Researcher: The target is a bacterial 8-oxo-dGTP diphosphatase: MTRAVPRTVRVVAALIPRPGPEDGGPRYLVQQRLPGGSRALLWEFPGGKVEAGETDEAALARECREELDVELSVGRRLWEGRHTYPDLTVELVLLAATIVSGEPKPLGAHQLAFHTPTEMQALPFCEADIPLLDDLLAGRLGALD

The starting minibinder is: DEEEIEKRFKSFLKSLKKMLKEAKKSGGKYSQLFAKFLEEFIEFLESLLENGEYEEAEELIKSTSHHFKRFYKKIRKNQ

The two are predicted to dock like this:
């Protein structure tokens, strides 16, 4: 007899900085999900699912090329977490990244924005991203160094 | 049972519009960003209802209502 097997997907996301206002610290690229479908209109860091046979770095570069029309230089892993939704579990991995060419466009999102972590607190984020945002706000990313 | 569905949507919209008024009055950075999000969300939800897209409106409300309640508590707490 077949038993239900929980689905787990690995999702990579980019931490892409740009200089912020003098009193706000750096801003990071975030995107708002499209109106239709799951988690509509919630905010998230740009990225997507790692496909079979892809590395995290390759998946992130591919997803950001597809969603943002940019080429990334992908750096080290900064954060990992896990979130269980009713229908699947997400293993979320955040990688440092910089844009080496292109201007970000919202090709898979409702809109894009550069926000400081404090500003992000005013926006409803996807549940999987909330612990990441908490650690970012507290200055705990990069503690892996 | 369409009438009951419409009453639920109108009640939810009324709650969101109340939140929007409060966010605009607050004047802080966080409240203004939330207000901008709420304006977009209300417009989209109203568009769905106007077009009779009740299933999509229901899914939108389900996926976001928890976040609105949580965020609203944060705004009140920080006033």
């Amino acid at each position: 007899m077949t038993r239900a097997v929980p689905r787990t997907v690995r999702v990579v996301a980019a931490l892409i900085p740009r200089p912020g206002p003098e009193d706000g610290g750096p801003r990071y690229l975030v995107q708002q999900r499209l109106p239709g479908g799951s988690r509509a209109l919630l905010w998230e860091f740009p990225g997507g699912k790692v496909e079979a046979g892809e590395t995290d770095e390759a998946a992130l570069a591919r997803e950001c090329r597809e969603e943002l029309d940019v080429e990334l230089s992908v750096g080290r892993r900064l954060w990992e977490g896990r979130h269980t939704y009713p229908d699947l579990t997400v293993e979320l991995v955040l990688l440092a990244a910089t844009i080496v060419s292109g201007e970000p466009k919202p090709l898979g999102a409702h809109q894009l924005a550069f926000h400081t972590p404090t500003e992000m607190q005013a926006l409803p984020f996807c549940e999987a991203d909330i612990p990441l945002l908490d650690d970012l706000l507290a200055g705990r990313l990069g503690a892996l160094d | 049972d369409e009438e009951e569905i419409e009453k639920r949507f109108k009640s939810f919209l009324k709650s969101l519009k109340k939140m929007l008024k409060e966010a605009k009055k607050s004047g802080g950075k966080y409240s203004q960003l939330f207000a901008k999000f709420l304006e977009e969300f209300i417009e989209f939800l109203e568009s769905l209802l106007e077009n009779g897209e009740y299933e999509e409106a229901e899914e939108l409300i389900k996926s976001t209502s928890h976040h609105f309640k949580r965020f609203y508590k944060k705004i009140r707490k920080n006033q």

Modeller: All structures and mutation effects here are inferred from computer predictions, not measured.

Researcher: What does E40M/L60I, in the binder's second and third helices, do?

Modeller: It is predicted to weaken binding. Neither it nor the starting design docks convincingly, so contacts offer no explanation. The starting sequence remains the template, the design that new mutations are made on.

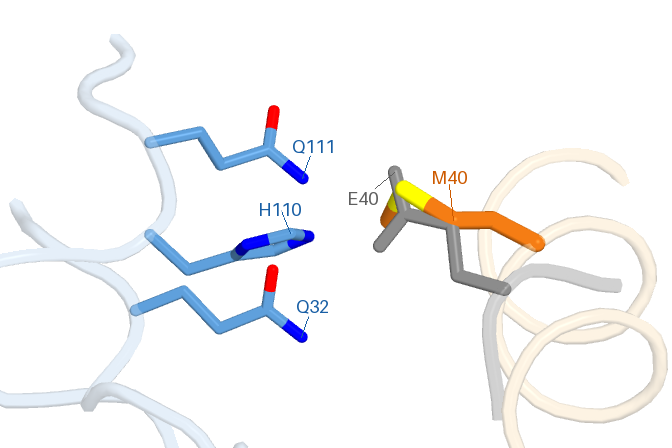
E40M with target Q32, H110 and Q111; close-ups show the old side chain in gray, the new in orange and target residues in blue. Only one of the repeated predictions is pictured each time, with dashes for its possible hydrogen bonds; the text goes by what most predictions agree on, which may be fewer bonds.

Researcher: And F41L/F44L, both in helix 2?

Modeller: The pair is predicted to be harmless, but no help. With leucines replacing both aromatic rings, the binder's placement stays uncertain, and the template is unchanged.

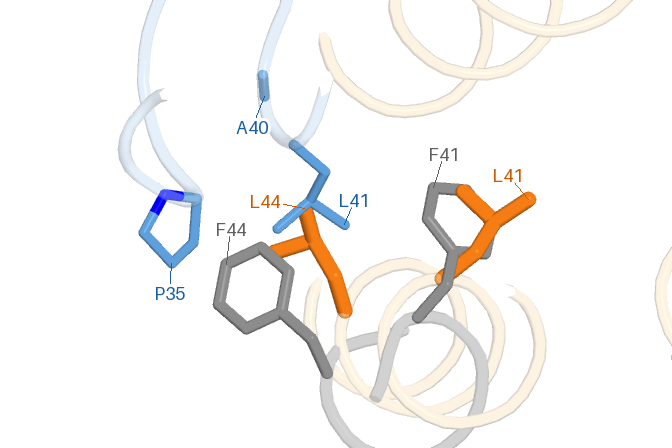
F41L and F44L with target P35, A40 and L41.

Researcher: What about F37Q/K74M?

Modeller: This mutant far outperforms the template in silico and replaces it. The binder now has a defined position: its Q37, in helix 2, hydrogen-bonds to target W43 and rests against W43, L123 and P124. Binder M74, in helix 3, makes no lasting contact. Glutamine's amide, which offers a hydrogen bond that phenylalanine cannot, is a plausible cause, but neither mutation appears alone.

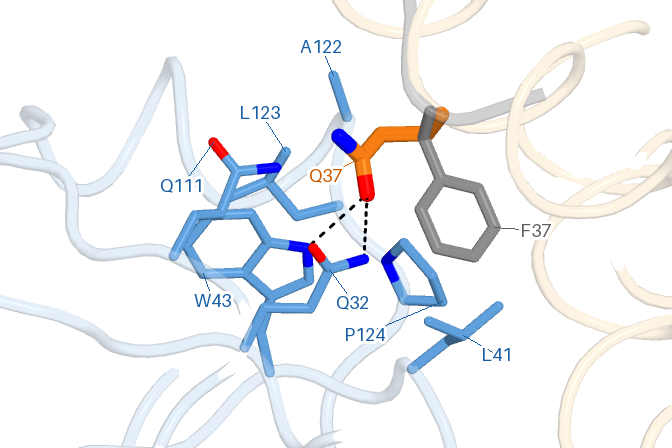
F37Q with target residues including W43, L123 and P124.

Researcher: How does E40D/E56K fare on that template?

Modeller: It underperforms in silico. Binder E40 hydrogen-bonds to target Q32 and H110 and lies against L41, whereas the shorter aspartate only grazes Q111. In helix 3, E56K forfeits a hydrogen bond to the backbone of target G37. Either loss could matter.

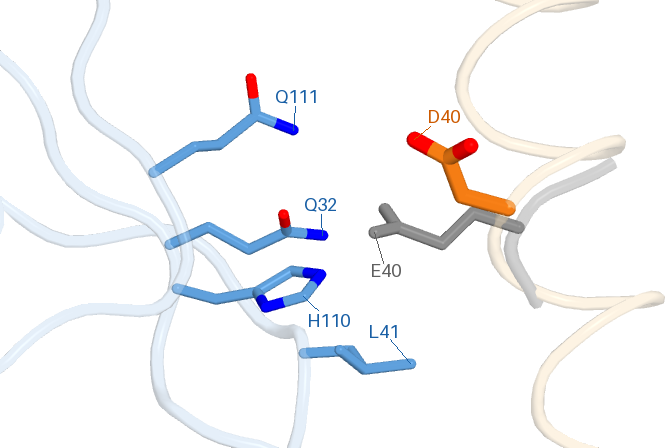
E40D with target Q32, L41, H110 and Q111.

Researcher: And E40R alone?

Modeller: It is predicted to weaken binding greatly, and the docking becomes unreliable. Arginine is longer and positive, and presumably cannot accept the hydrogen bonds that glutamate takes from target Q32 and H110.

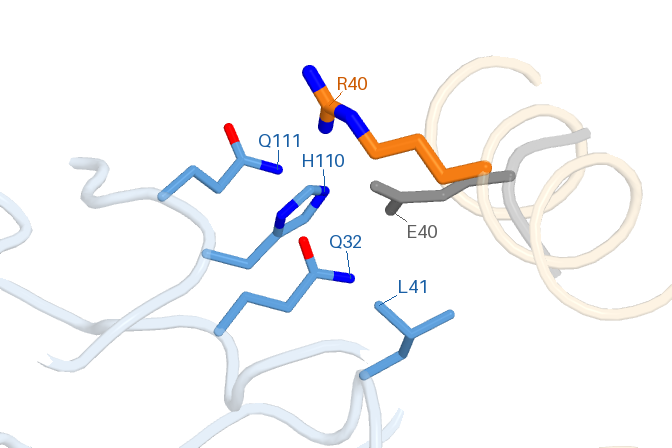
E40R with target Q32, L41, H110 and Q111.

Researcher: What happens with E40A/F71L?

Modeller: That is predicted to be harmful. Alanine loses the glutamate's contacts, and binder residue 71, in helix 3, moves from target Q121 and A122 to L123 and P124. Binder T64 gains a hydrogen bond to the target's A40 backbone, and binder H67 meets L42 and E127, apparently without making up the loss.

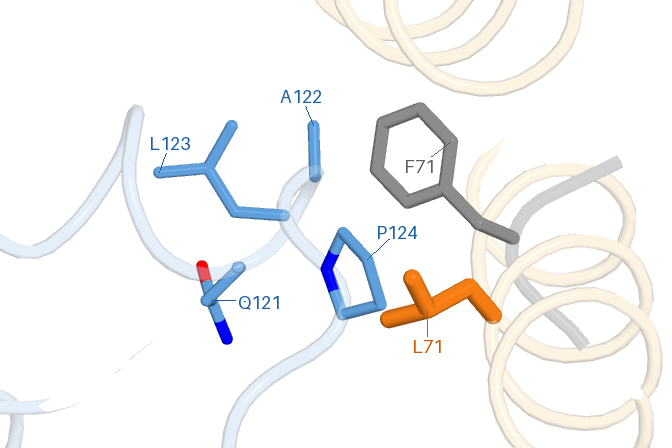
F71L with target Q121, A122, L123 and P124.

Researcher: What about K29L/F44L, in helix 2?

Modeller: It is predicted to strengthen binding greatly and becomes the template. Binder residue 29 trades a salt bridge with target E119 for packing against it. Binder L44 keeps target P35 and L41 but leaves A40, and binder E40 loses its hydrogen bond to H110. The leucines may fit more snugly, but these contacts neither explain the gain nor show which mutation provides it.

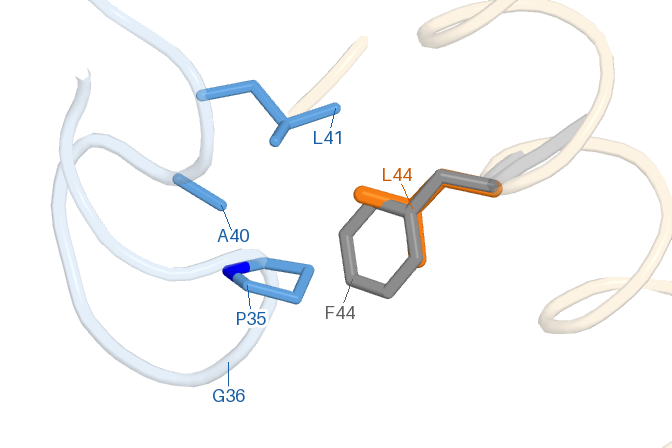
F44L with target P35, G36, A40 and L41.

Researcher: How does L44M/F71Y compare?

Modeller: It underperforms badly in silico, with no dependable placement. Flexible methionine may sit less well on target P35 and L41, or tyrosine's hydroxyl may be unwelcome beside Q121 and A122.

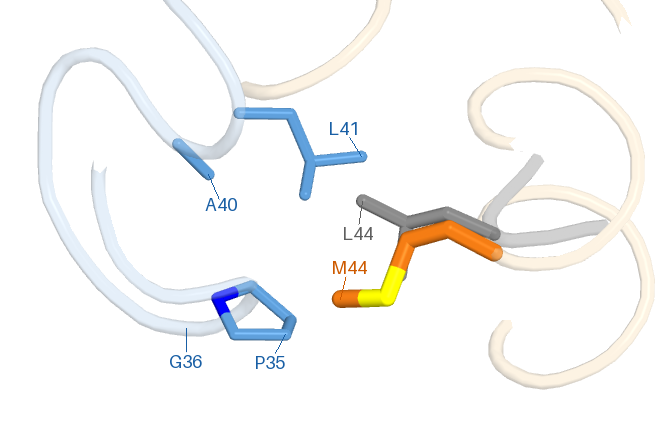
L44M with target P35, G36, A40 and L41.

Researcher: And L44A by itself?

Modeller: Binding is predicted to weaken sharply, and the binder no longer settles on the target. Alanine is probably too small to cover the nonpolar patch formed by target P35 and L41.

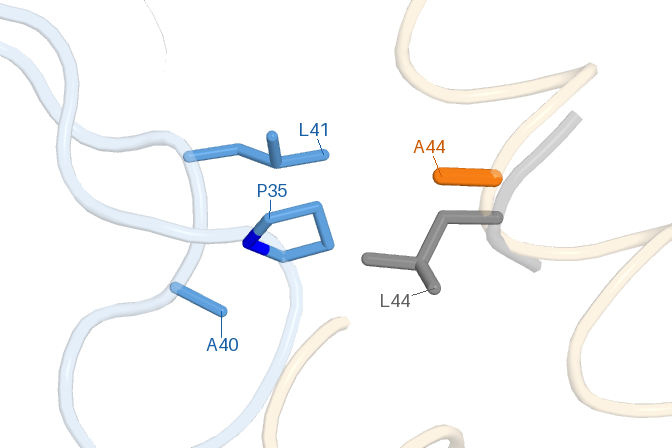
L44A with target P35, A40 and L41.

Researcher: What does Y30S/T64W do?

Modeller: It is predicted to be about neutral, so the template stays. In helix 2, serine gives up tyrosine's packing with target T118 and E119 and just brushes A122. In helix 3, where threonine hardly reaches target L42, tryptophan covers L41, L42 and P124 and hydrogen-bonds to the A40 backbone. Binder Q37 adds a hydrogen bond to target Q32, while binder H67 shifts from A122 and L123 to F125. Gains and losses may cancel.

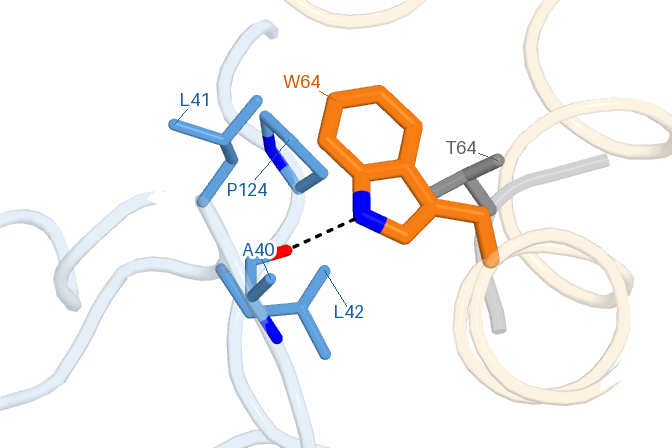
T64W with target A40, L41, L42 and P124.

Researcher: And L33E/Q37I, both in helix 2?

Modeller: The pair is predicted to be very harmful, leaving no clear binding mode. A charge replaces binder L33, which lies against target H115, A122 and the acidic E119, and isoleucine cannot make glutamine's hydrogen bond to target W43. Repulsion, the missing bond or both could be responsible.

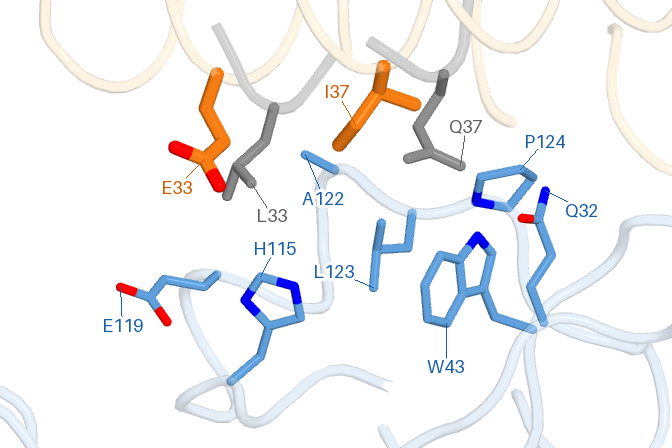
L33E and Q37I with target residues including W43, H115, E119 and P124.

Researcher: What about Q37S/H67A?

Modeller: This mutant heavily underperforms the template in silico. Serine retains only target P124, losing W43 and L123. In helix 3, alanine loses histidine's hydrogen bond to the target's A122 backbone and merely skims the surface. Binder T64 now meets target L42, and binder R70 meets I130 and forms a salt bridge with D134, but these seem poor substitutes.

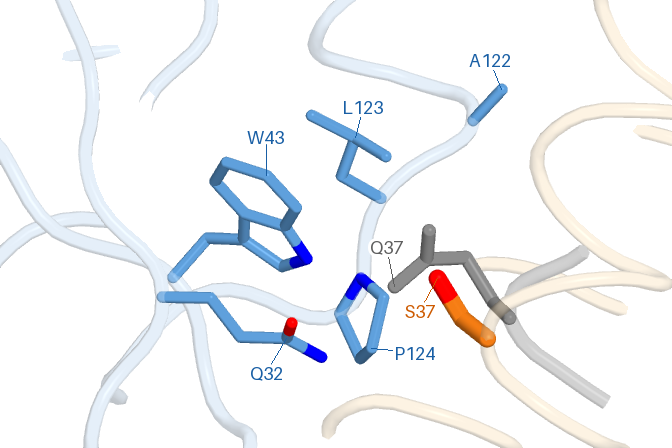
Q37S with target Q32, W43, A122, L123 and P124.

Researcher: How does Q37R/E40Q do?

Modeller: It is predicted to weaken binding severely, and no trustworthy complex emerges. Arginine may crowd the space by target W43, while E40Q removes the charge from a side chain that hydrogen-bonds to target Q32 and Q111 in the template.

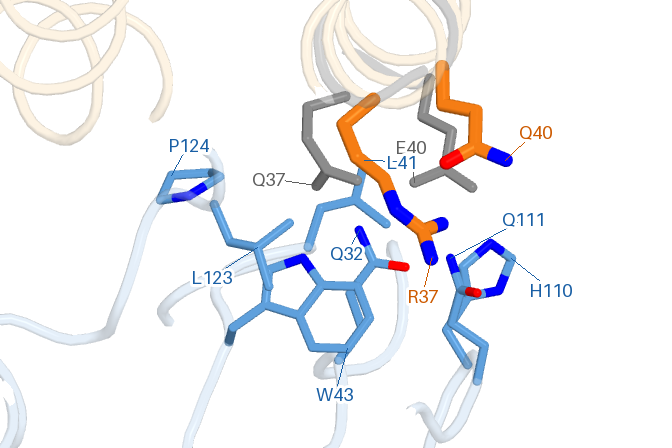
Q37R and E40Q, laid onto the template's pose, with target residues including Q32, W43 and Q111.

Researcher: And F41H/H67I?

Modeller: That combination is predicted to be very harmful, with the binder's position unresolved. Histidine is more polar than binder F41 and may suit target L41 and P124 less well. Isoleucine's side chain, meanwhile, cannot hydrogen-bond to the target's A122 backbone.

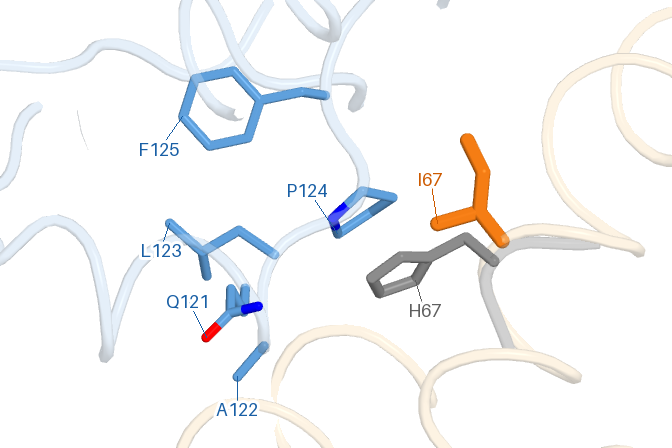
H67I with target Q121, A122, L123, P124 and F125.

Researcher: What does L33I do alone?

Modeller: It is predicted to be harmless, with no real gain, and is not carried forward. Isoleucine keeps target H115, E119 and A122 and adds L123, while binder Q37 gains a hydrogen bond to target Q32. Either aliphatic shape seems to serve, and extra contacts need not mean a better design.

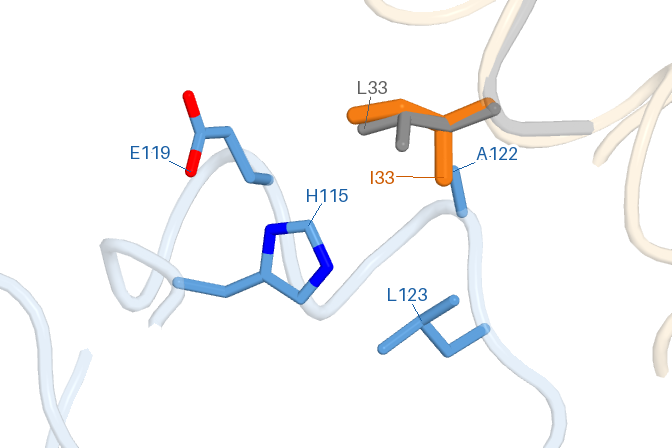
L33I with target H115, E119, A122 and L123.

Researcher: How about F34H/F71L?

Modeller: It underperforms by a wide margin in silico and cannot be placed reliably. Binder F34, in helix 2, scarcely meets target A122, so it may instead support the binder's fold. Losing the F71 ring from target Q121 and A122 may also hurt, though both mutants containing F71L carry a second mutation.

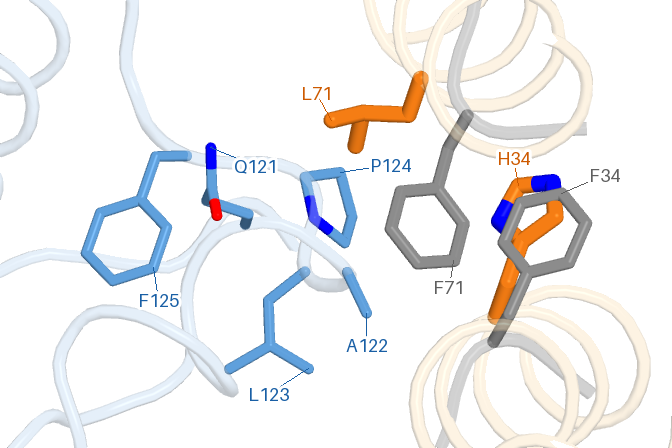
F34H and F71L with target Q121, A122, L123, P124 and F125.

Researcher: And Y30I?

Modeller: It is predicted to be helpful, and joins the template. Isoleucine lies against target T118 and E119 as tyrosine does, while binder L33 loses contact with A122. A compact nonpolar side chain may fit better here, though the contacts alone do not explain the gain.

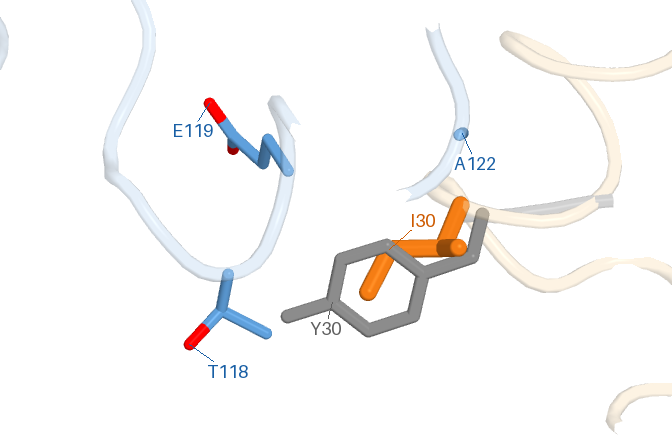
Y30I with target T118, E119 and A122.

Researcher: What about G28D/H67N?

Modeller: Binding is predicted to weaken. Binder residue 28, in a loop, has no stable target contact either way. Asparagine keeps target P124 but leaves A122 and L123, hydrogen-bonding to the F125 backbone instead, and binder E40 loses its bond to Q111. That rearrangement, or the loss of glycine's flexibility, could be the cause.

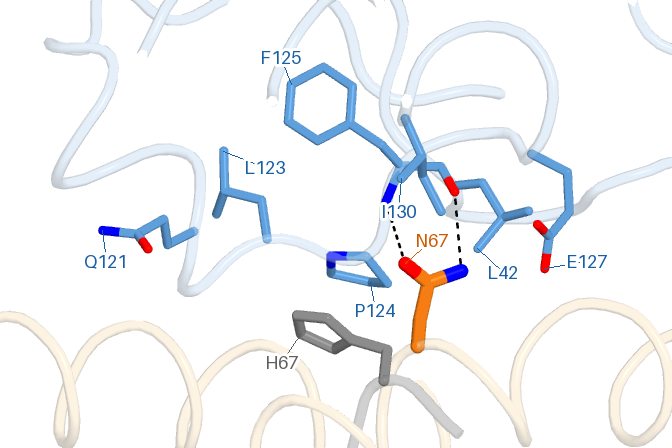
H67N with target residues including L123, P124 and F125.

Researcher: Which design is best overall?

Modeller: The K29L/Y30I/F37Q/F44L/K74M design far outperforms the start in silico and has a confidently predicted interface: DEEEIEKRFKSFLKSLKKMLKEAKKSGGLISQLFAKQLEEFIELLESLLENGEYEEAEELIKSTSHHFKRFYKMIRKNQ

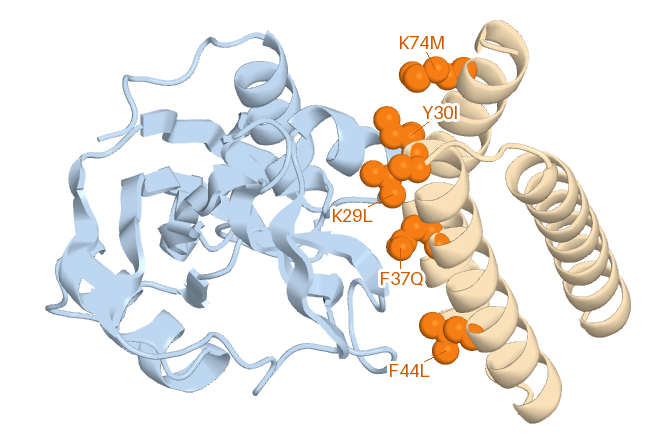
The whole final complex, with the target pale blue, the binder pale orange and side chains that differ from the start as orange spheres.

Researcher: What does this target want from a binder?

Modeller: The predictions favor a helix with two polar anchors among nonpolar side chains. Binder Q37 hydrogen-bonds to target W43 and rests on L123 and P124, while binder E40 bonds to Q32 and Q111. On one side, aliphatic residues at binder positions 29, 30 and 33 cover target H115, T118 and E119, with leucine or isoleucine serving at 33. On the other, binder F41 and L44 cover target P35, L41, L42 and P124. From the neighboring helix, binder H67 hydrogen-bonds to the target's A122 backbone, and binder F71 lies against Q121 and A122.

The clearest things to avoid in the binder are arginine at 40 and alanine at 44. Paired mutations also argue, less directly, against replacing Q37, H67 or F71, shortening or neutralizing E40, putting a negative charge at 33, or putting histidine at 34 or 41. The predictions favor preserving these interactions over collecting new contacts elsewhere.